Minibinder design against a Ceratobasidiaceae GSKIP domain-containing protein

The target is a GSKIP domain-containing protein from Ceratobasidiaceae, possibly a single domain of it.

Target sequence: MDPPSLENELVLSLKELSYGVKSSQVLTNGPLAGSKGAPPMATIVMPDDVGITVQVSEKGWQVCDPISHVAAPRRFETLDDLLTEYNAEYAKQRQDALMQKLLAVAAEREPIE

Starting minibinder: MSKDEEIEEVVEEIRSAGYPELIEPLLLIAERVRRGDKVRVRAIRRGASLLSFSLVFRMGDKEATIYRLSRKLMELLLKFIKVISQ

This is the structural model for those sequences.
């Protein structure tokens, strides 16, 4: 089975983290738009209204300068880890989301009324 | 090493990795397994980057998928389920 494209990984990650951000937008017209091999990029508005620009490549996720789109050298395995590092409110929401998923698995069958 | 000691060791690894919020629900799963319930977990590799994973947890009629796990967290969760199920 072929893995999905990096563009699809970007889109799916943005969709799945929507619980923890105000908005996001895939960038289609940055300084590197149309360049061969340019990594997919997006802007994300965090719950505290701080904007962050990110890219994804086969080497992971990186923060990018919002204007030049130059990537910072630090890489993260997941977009969630990146956002957790840069935004405490996102970190709290991620923690709650993970906990709630496991609590749902652990839930006992409801009693008969 | 006893089963209880192995569980505590994995719990401490999860806490040290920065996920203390997962300990309570994981211990609830462990208690249900101790009472005879079966838990299943399945790993699915995700994404073109090959850096993230999803785990599908199932116990009885409950199922949840946890997306976008790092390798470290994925491995710790699998280790926990293995220890409680042995």
């Amino acid at each position: 089975m072929d893995p999905p494209s990096l563009e699809n990984e970007l889109v799916l990650s943005l969709k799945e983290l929507s619980y923890g951000v105000k908005s996001s937008q895939v960038l289609t017209n940055g300084p590197l738009a149309g360049s061969k091999g340019a990594p997919p990029m997006a802007t994300i508005v965090m719950p505290d209204d701080v904007g962050i620009t990110v890219q994804v490549s086969e080497k992971g996720w990186q923060v990018c300068d919002p204007i030049s789109h130059v990537a910072a050298p630090r890489r993260f395995e997941t977009l969630d880890d990146l956002l957790t590092e840069y935004n405490a409110e996102y970190a709290k929401q991620r923690q709650d989301a993970l906990m709630q998923k496991l609590l749902a698995v652990a839930a006992e069958r409801e009693p008969i009324e | 090493m006893s089963k209880d000691e192995e569980i505590e060791e994995v719990v401490e690894e999860i806490r040290s990795a920065g996920y203390p919020e997962l300990i309570e629900p994981l211990l609830l799963i462990a208690e249900r397994v101790r009472r005879g319930d079966k838990v299943r977990v399945r790993a699915i590799r995700r994404g073109a980057s090959l850096l993230s994973f999803s785990l599908v947890f199932r116990m009885g009629d409950k199922e949840a998928t946890i997306y976008r796990l790092s390798r470290k967290l994925m491995e710790l969760l699998l280790k926990f389920i293995k220890v409680i199920s042995q």

All structures and binding outcomes here come from computed complexes and ratings of their interfaces, not from measurements.

The first mutant combines Leu26Phe in helix 2 with Lys62Met in strand 3, and predicted binding is greatly reduced from the baseline, the starting design. Leu26 originally touches target Leu102, and Lys62 target Val105. The mutant cannot be placed reliably, so crowding by phenylalanine is only a guess.

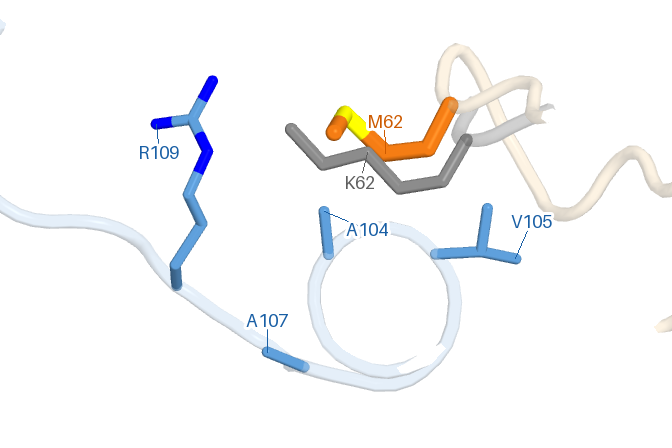
Lys62Met near target Ala104, Val105, Ala107 and Arg109, with the old side chain gray, the new one orange and target residues blue. These views use one predicted model apiece and draw its polar contacts as dashes; the description keeps to bonds found in a majority of the models.

With Leu28Ser in helix 2 and Met59Glu in strand 2, the binder is far less likely to bind, by the model. Leu28 only grazes target Leu103 and Ala106, while Met59 rests against target Val105. No dependable complex emerges, though a charge beside that valine is plausibly costly.

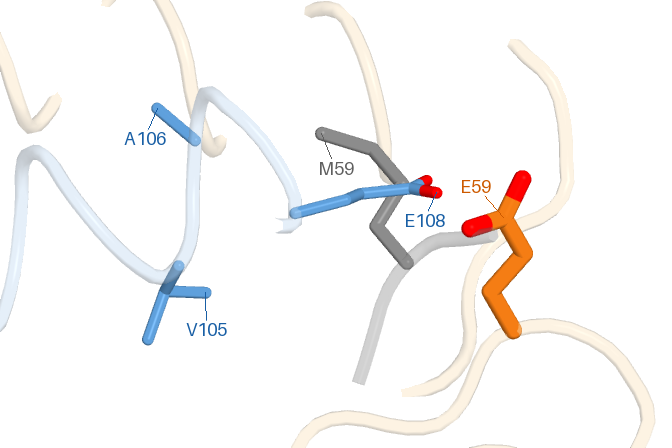
Met59Glu with target Val105, Ala106 and Glu108.

Pairing the loop change Leu51Pro with Lys62Arg improves predicted binding, and this mutant becomes the baseline. Arginine keeps lysine's contact with target Val105, while proline gives up target Glu77. Nearby, binder Ser49 trades its hydrogen bonds to target Glu9 for contact with Glu58, binder Arg46 gains a salt bridge to target Glu9, and binder Leu50 meets target Gly60. Proline may reshape the loop usefully, but neither change is tested alone.

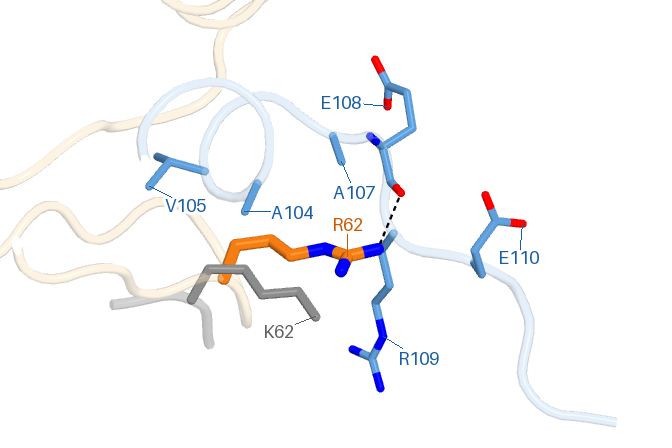
Lys62Arg with target Ala104, Val105 and Ala107 through Glu110.

Leu22Val and Arg35Lys, both in helix 2, make the modelled interaction weaker. Valine still reaches target Leu98 and Leu102, but lysine loses arginine's salt bridge to target Glu108. Positive charge alone may not suffice there without arginine's reach, although the smaller valine could also contribute.

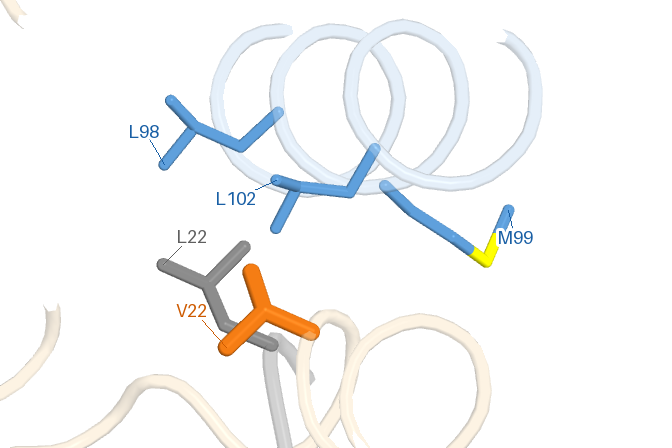
Leu22Val with target Leu98, Met99 and Leu102.

For Ile29Val in helix 2 plus Glu63Ala in strand 3, predicted binding is sharply reduced. Isoleucine lies against target Val105 and Ala106, whereas valine only skims Ala106, and binder Met59 also leaves target Val105. Position 63 hardly meets the target in either form, so thinner hydrophobic packing is the likelier cause.

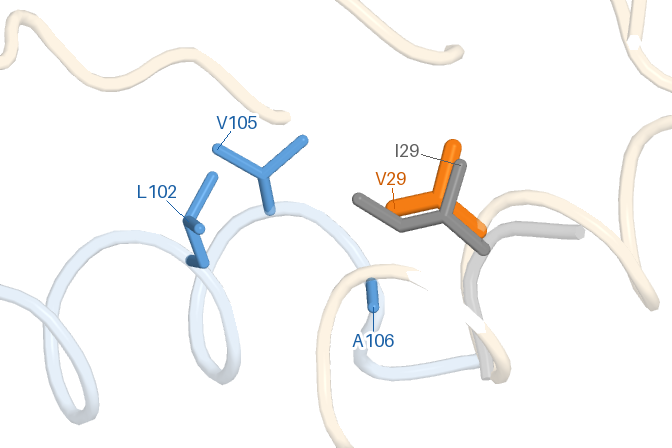
Ile29Val with target Leu102, Val105 and Ala106.

A mutant carrying Glu21Thr in helix 2 and Arg46Tyr in strand 1 is less likely to bind, by the model. Threonine keeps glutamate's contact with target Gln95, adds hydrogen bonds to it and reaches target Met99. Tyrosine finds no lasting partner where arginine bridged target Glu9 and Glu16. Losing that charge pairing seems to outweigh the gains.

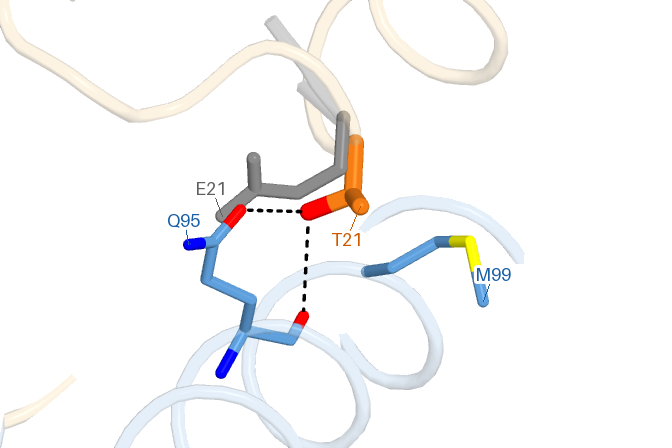
Glu21Thr with target Gln95 and Met99.

When the loop change Ser49Tyr accompanies Met59Ser, the modelled interaction gets weaker. Tyrosine retains target Glu58 and spreads over target Pro4, Ser5 and Leu6. However, the short Ser59 scarcely reaches target Val105, binder Arg62 loses that valine too, and binder Arg46 no longer pairs with target Glu9. The wider loop contact apparently does not compensate.

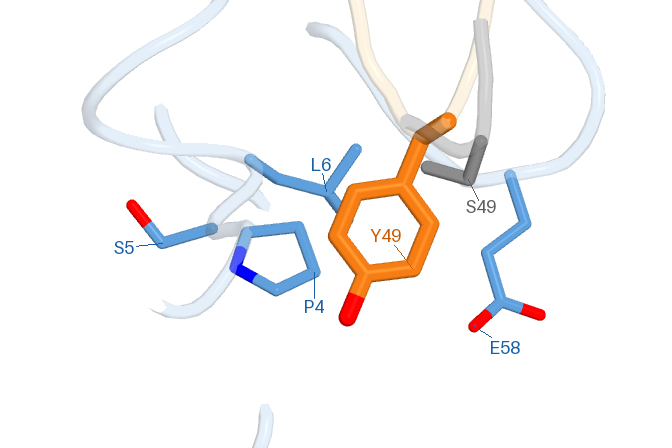
Ser49Tyr with target Pro4, Ser5, Leu6 and Glu58.

Arg32Phe in helix 2, together with Arg46Lys, greatly reduces predicted binding. Phenylalanine touches target Ala106 and Glu110 but cannot replace arginine's hydrogen bonds to the target backbone at Ala106 and Ala107. Lys46, though still positive, loses the salt bridges to target Glu9 and Glu16. Binder Ile29 also slips off its partners, so the damage may have several sources.

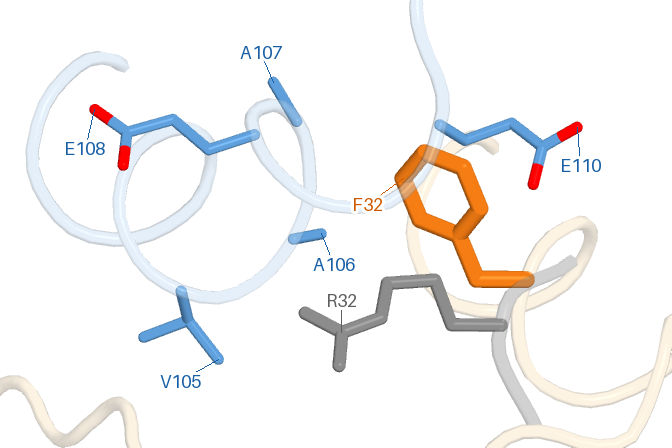
Arg32Phe with target Val105 through Glu108 and Glu110.

With Glu21His and the strand 3 change Tyr67His, the modelled interaction gets stronger, and both are carried into the baseline. His21 lies against target Gln95 as glutamate did. Where tyrosine only brushed target Arg94, His67 makes a backbone hydrogen bond to it and touches target Glu16. Histidine may fit this polar patch better, even though binder Tyr19 loses its contacts with target Asp81 and Leu98.

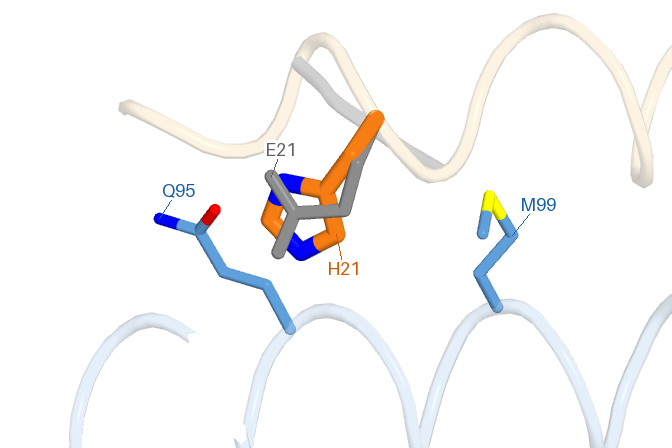
Glu21His with target Gln95 and Met99.

The loop changes Leu50Ile and Leu69Asn leave the binder much less likely to bind, by the model. Isoleucine keeps target Gly60 but exchanges Trp61 for the target's charged Glu58, Lys59 and Glu77, probably poorer company for a hydrophobic side chain. Asn69 turns a marginal contact with target Arg94 into a hydrogen bond, while binder Arg46 loses its bridge to target Glu9.

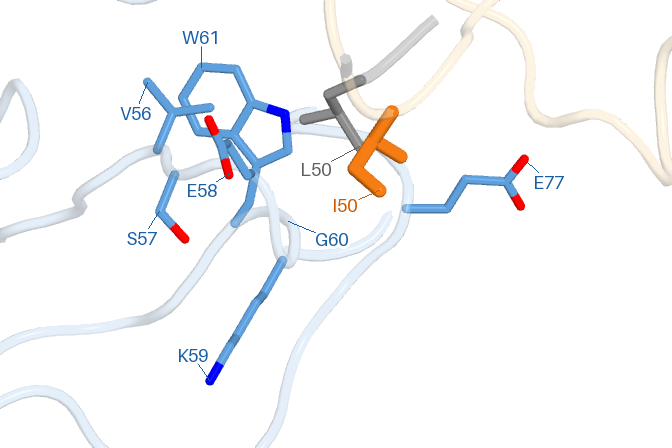
Leu50Ile with target Val56 through Trp61 and Glu77.

After Ile29Met and Ser49Glu, predicted binding is essentially unchanged, and the baseline stays. Methionine preserves the contacts with target Val105 and Ala106 and extends to Leu102. Glutamate sits against target Glu58 as serine did. Both changes appear tolerated, perhaps because they keep the existing partners.

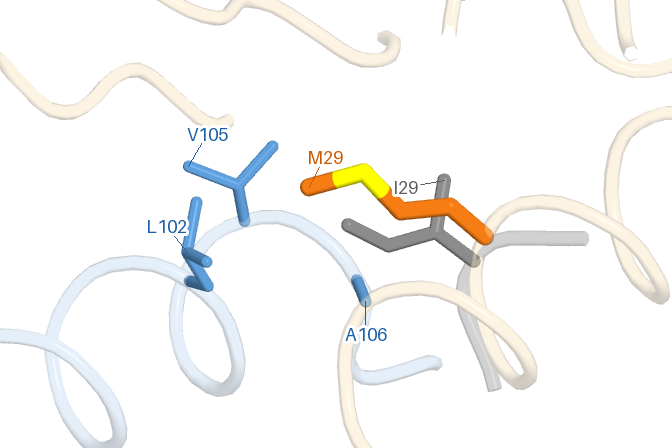
Ile29Met with target Leu102, Val105 and Ala106.

Combining His21Glu with Leu28Lys weakens the modelled interaction. Position 21 touches target Gln95 either way, and lysine makes fuller contact with target Leu103 than leucine did. These contacts do not explain the decline.

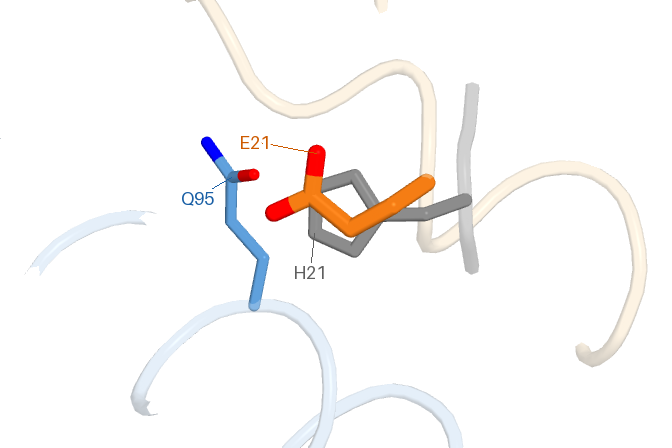
His21Glu with target Gln95.

The strand 3 mutant with Arg62Ser and Ala64Glu is about as likely to bind as the baseline, by the model, and is not kept. Serine swaps contact with target Val105 for a hydrogen bond to the backbone of target Ala104. Glutamate turns alanine's contact with target Lys101 into a salt bridge and reaches target Ala104 and Val105, while binder Met59 loses that valine. Gains and losses may cancel.

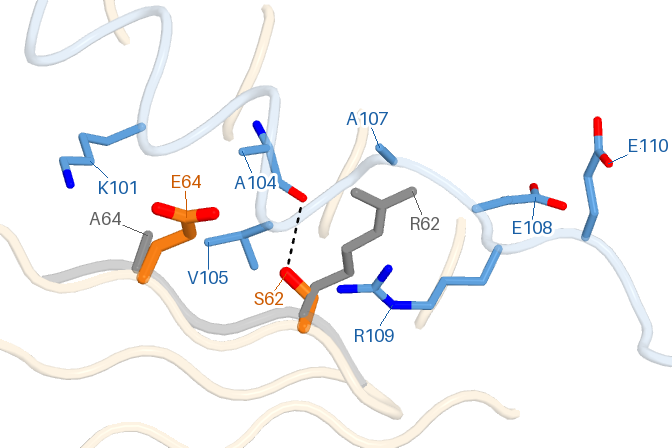
Arg62Ser and Ala64Glu with target Lys101, Ala104, Val105 and Ala107 through Glu110.

Ile29Met, now paired with the loop change Ala48Ile, gives a much weaker modelled interaction. Methionine again adds target Leu102, while position 48 shifts from grazing target Pro4 to grazing Glu9. Binder Arg46 loses target Glu9 and Leu12. Since Met29 was tolerated alongside Glu49, suspicion falls on the bulkier Ile48 disturbing the loop.

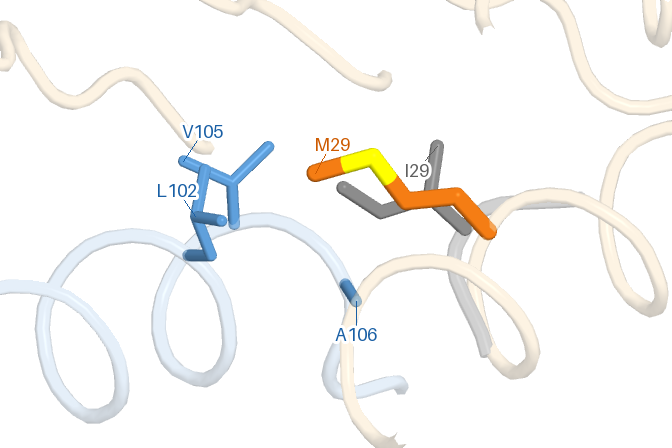
Ile29Met beside target Leu102, Val105 and Ala106.

With Arg35His and Arg62Met, predicted binding falls steeply. Histidine loses the salt bridge to target Glu108, and position 62 moves from target Val105 to that glutamate, whose charge methionine cannot balance. The whole binder shifts, and its Arg32 loses the hydrogen bond to target Ala107. The replaced arginines may help hold this edge in place.

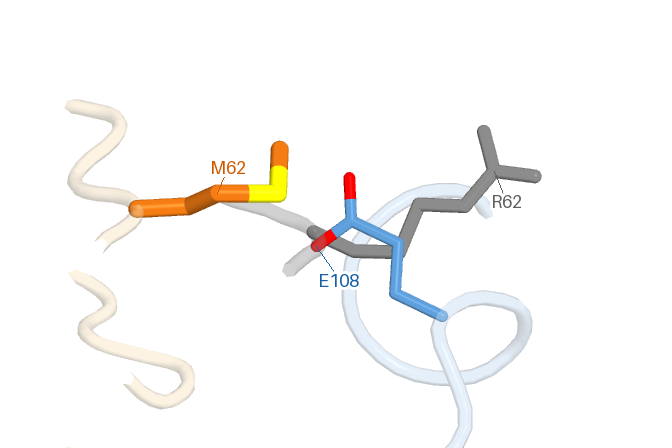
Arg62Met with target Glu108, the old binder overlaid on the new pose.

Leu26Thr plus Ala64Val makes the binder far less likely to bind, by the model. In the baseline these positions meet target Leu102 and Lys101, respectively, but the mutant has no trustworthy placement. A small polar threonine may cover the target leucine poorly, though the branched valine could also interfere.

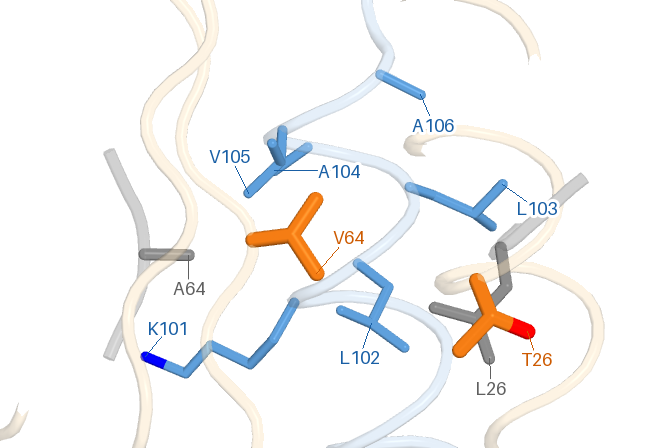
Ala64Val and Leu26Thr with target Lys101 through Ala106, the mutant overlaid on the earlier design's pose.

Arg32Met and Leu50Met together reduce predicted binding by a wide margin. Met32 touches target Ala106 but lacks arginine's hydrogen bonds to the target backbone and its salt bridge to target Glu108, which binder Arg35 also loses. Met50 keeps target Gly60 but trades target Trp61 for Glu77. Either loss could matter.

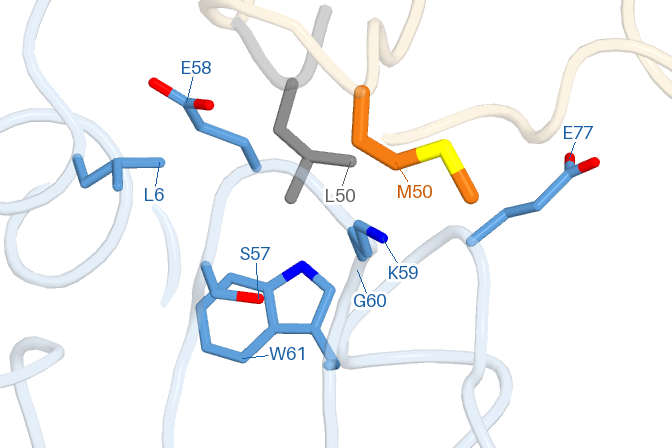
Leu50Met with target Leu6, Ser57 through Trp61 and Glu77.

With Arg32His and Met59Tyr, the modelled interaction gets far weaker. The complex is too uncertain to read contacts from. Histidine probably cannot reproduce arginine's bonds to target Ala106, Ala107 and Glu108, and tyrosine may fit against target Val105 less easily than flexible methionine.

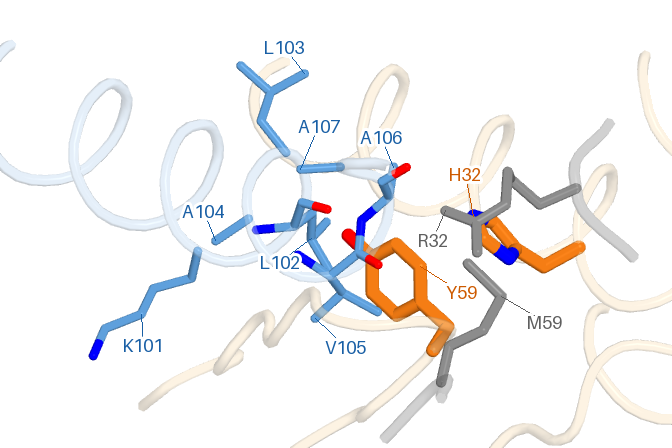
Arg32His and Met59Tyr with target Lys101 through Ala107, the mutant overlaid on the earlier design's pose.

The best design overall carries Glu21His, Leu51Pro, Lys62Arg and Tyr67His. Its predicted binding is greatly improved over the start, and its interface is modelled with confidence.

Final sequence: MSKDEEIEEVVEEIRSAGYPHLIEPLLLIAERVRRGDKVRVRAIRRGASLPSFSLVFRMGDREATIHRLSRKLMELLLKFIKVISQ

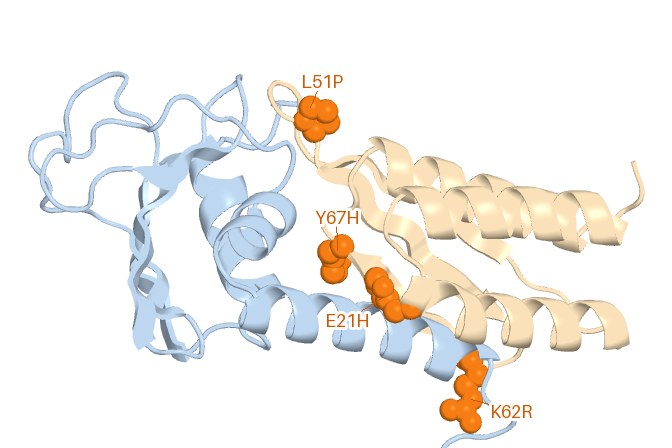
The final complex, with the target pale blue, the binder pale orange and side chains that differ from the start as orange spheres.

The predictions favor close hydrophobic cover of the target helix from Leu98 to Ala106, supplied by binder Leu22, Pro25, Leu26, Ile29, Phe57, Met59 and Ile66. Methionine appears acceptable at binder position 29, but mutants that shorten this residue or replace Leu26 or Met59 all fare worse. Every change was made in a pair, so preferences at single positions remain inferences.

Around that patch, the predictions favor arginines facing the target's acidic residues: binder Arg32 and Arg35 at target Glu108, binder Arg46 at target Glu9 and Glu16, and the unvaried binder Arg68 at target Glu16 and Asp80. They also favor binder His21 with His67, and a loop with small Ala48, Pro51, and Leu50 against target Trp61. The things to avoid are replacing binder Arg32, Arg35 or Arg46, even with lysine at the latter two, and adding contacts at the rim at the expense of these salt bridges or the hydrophobic center.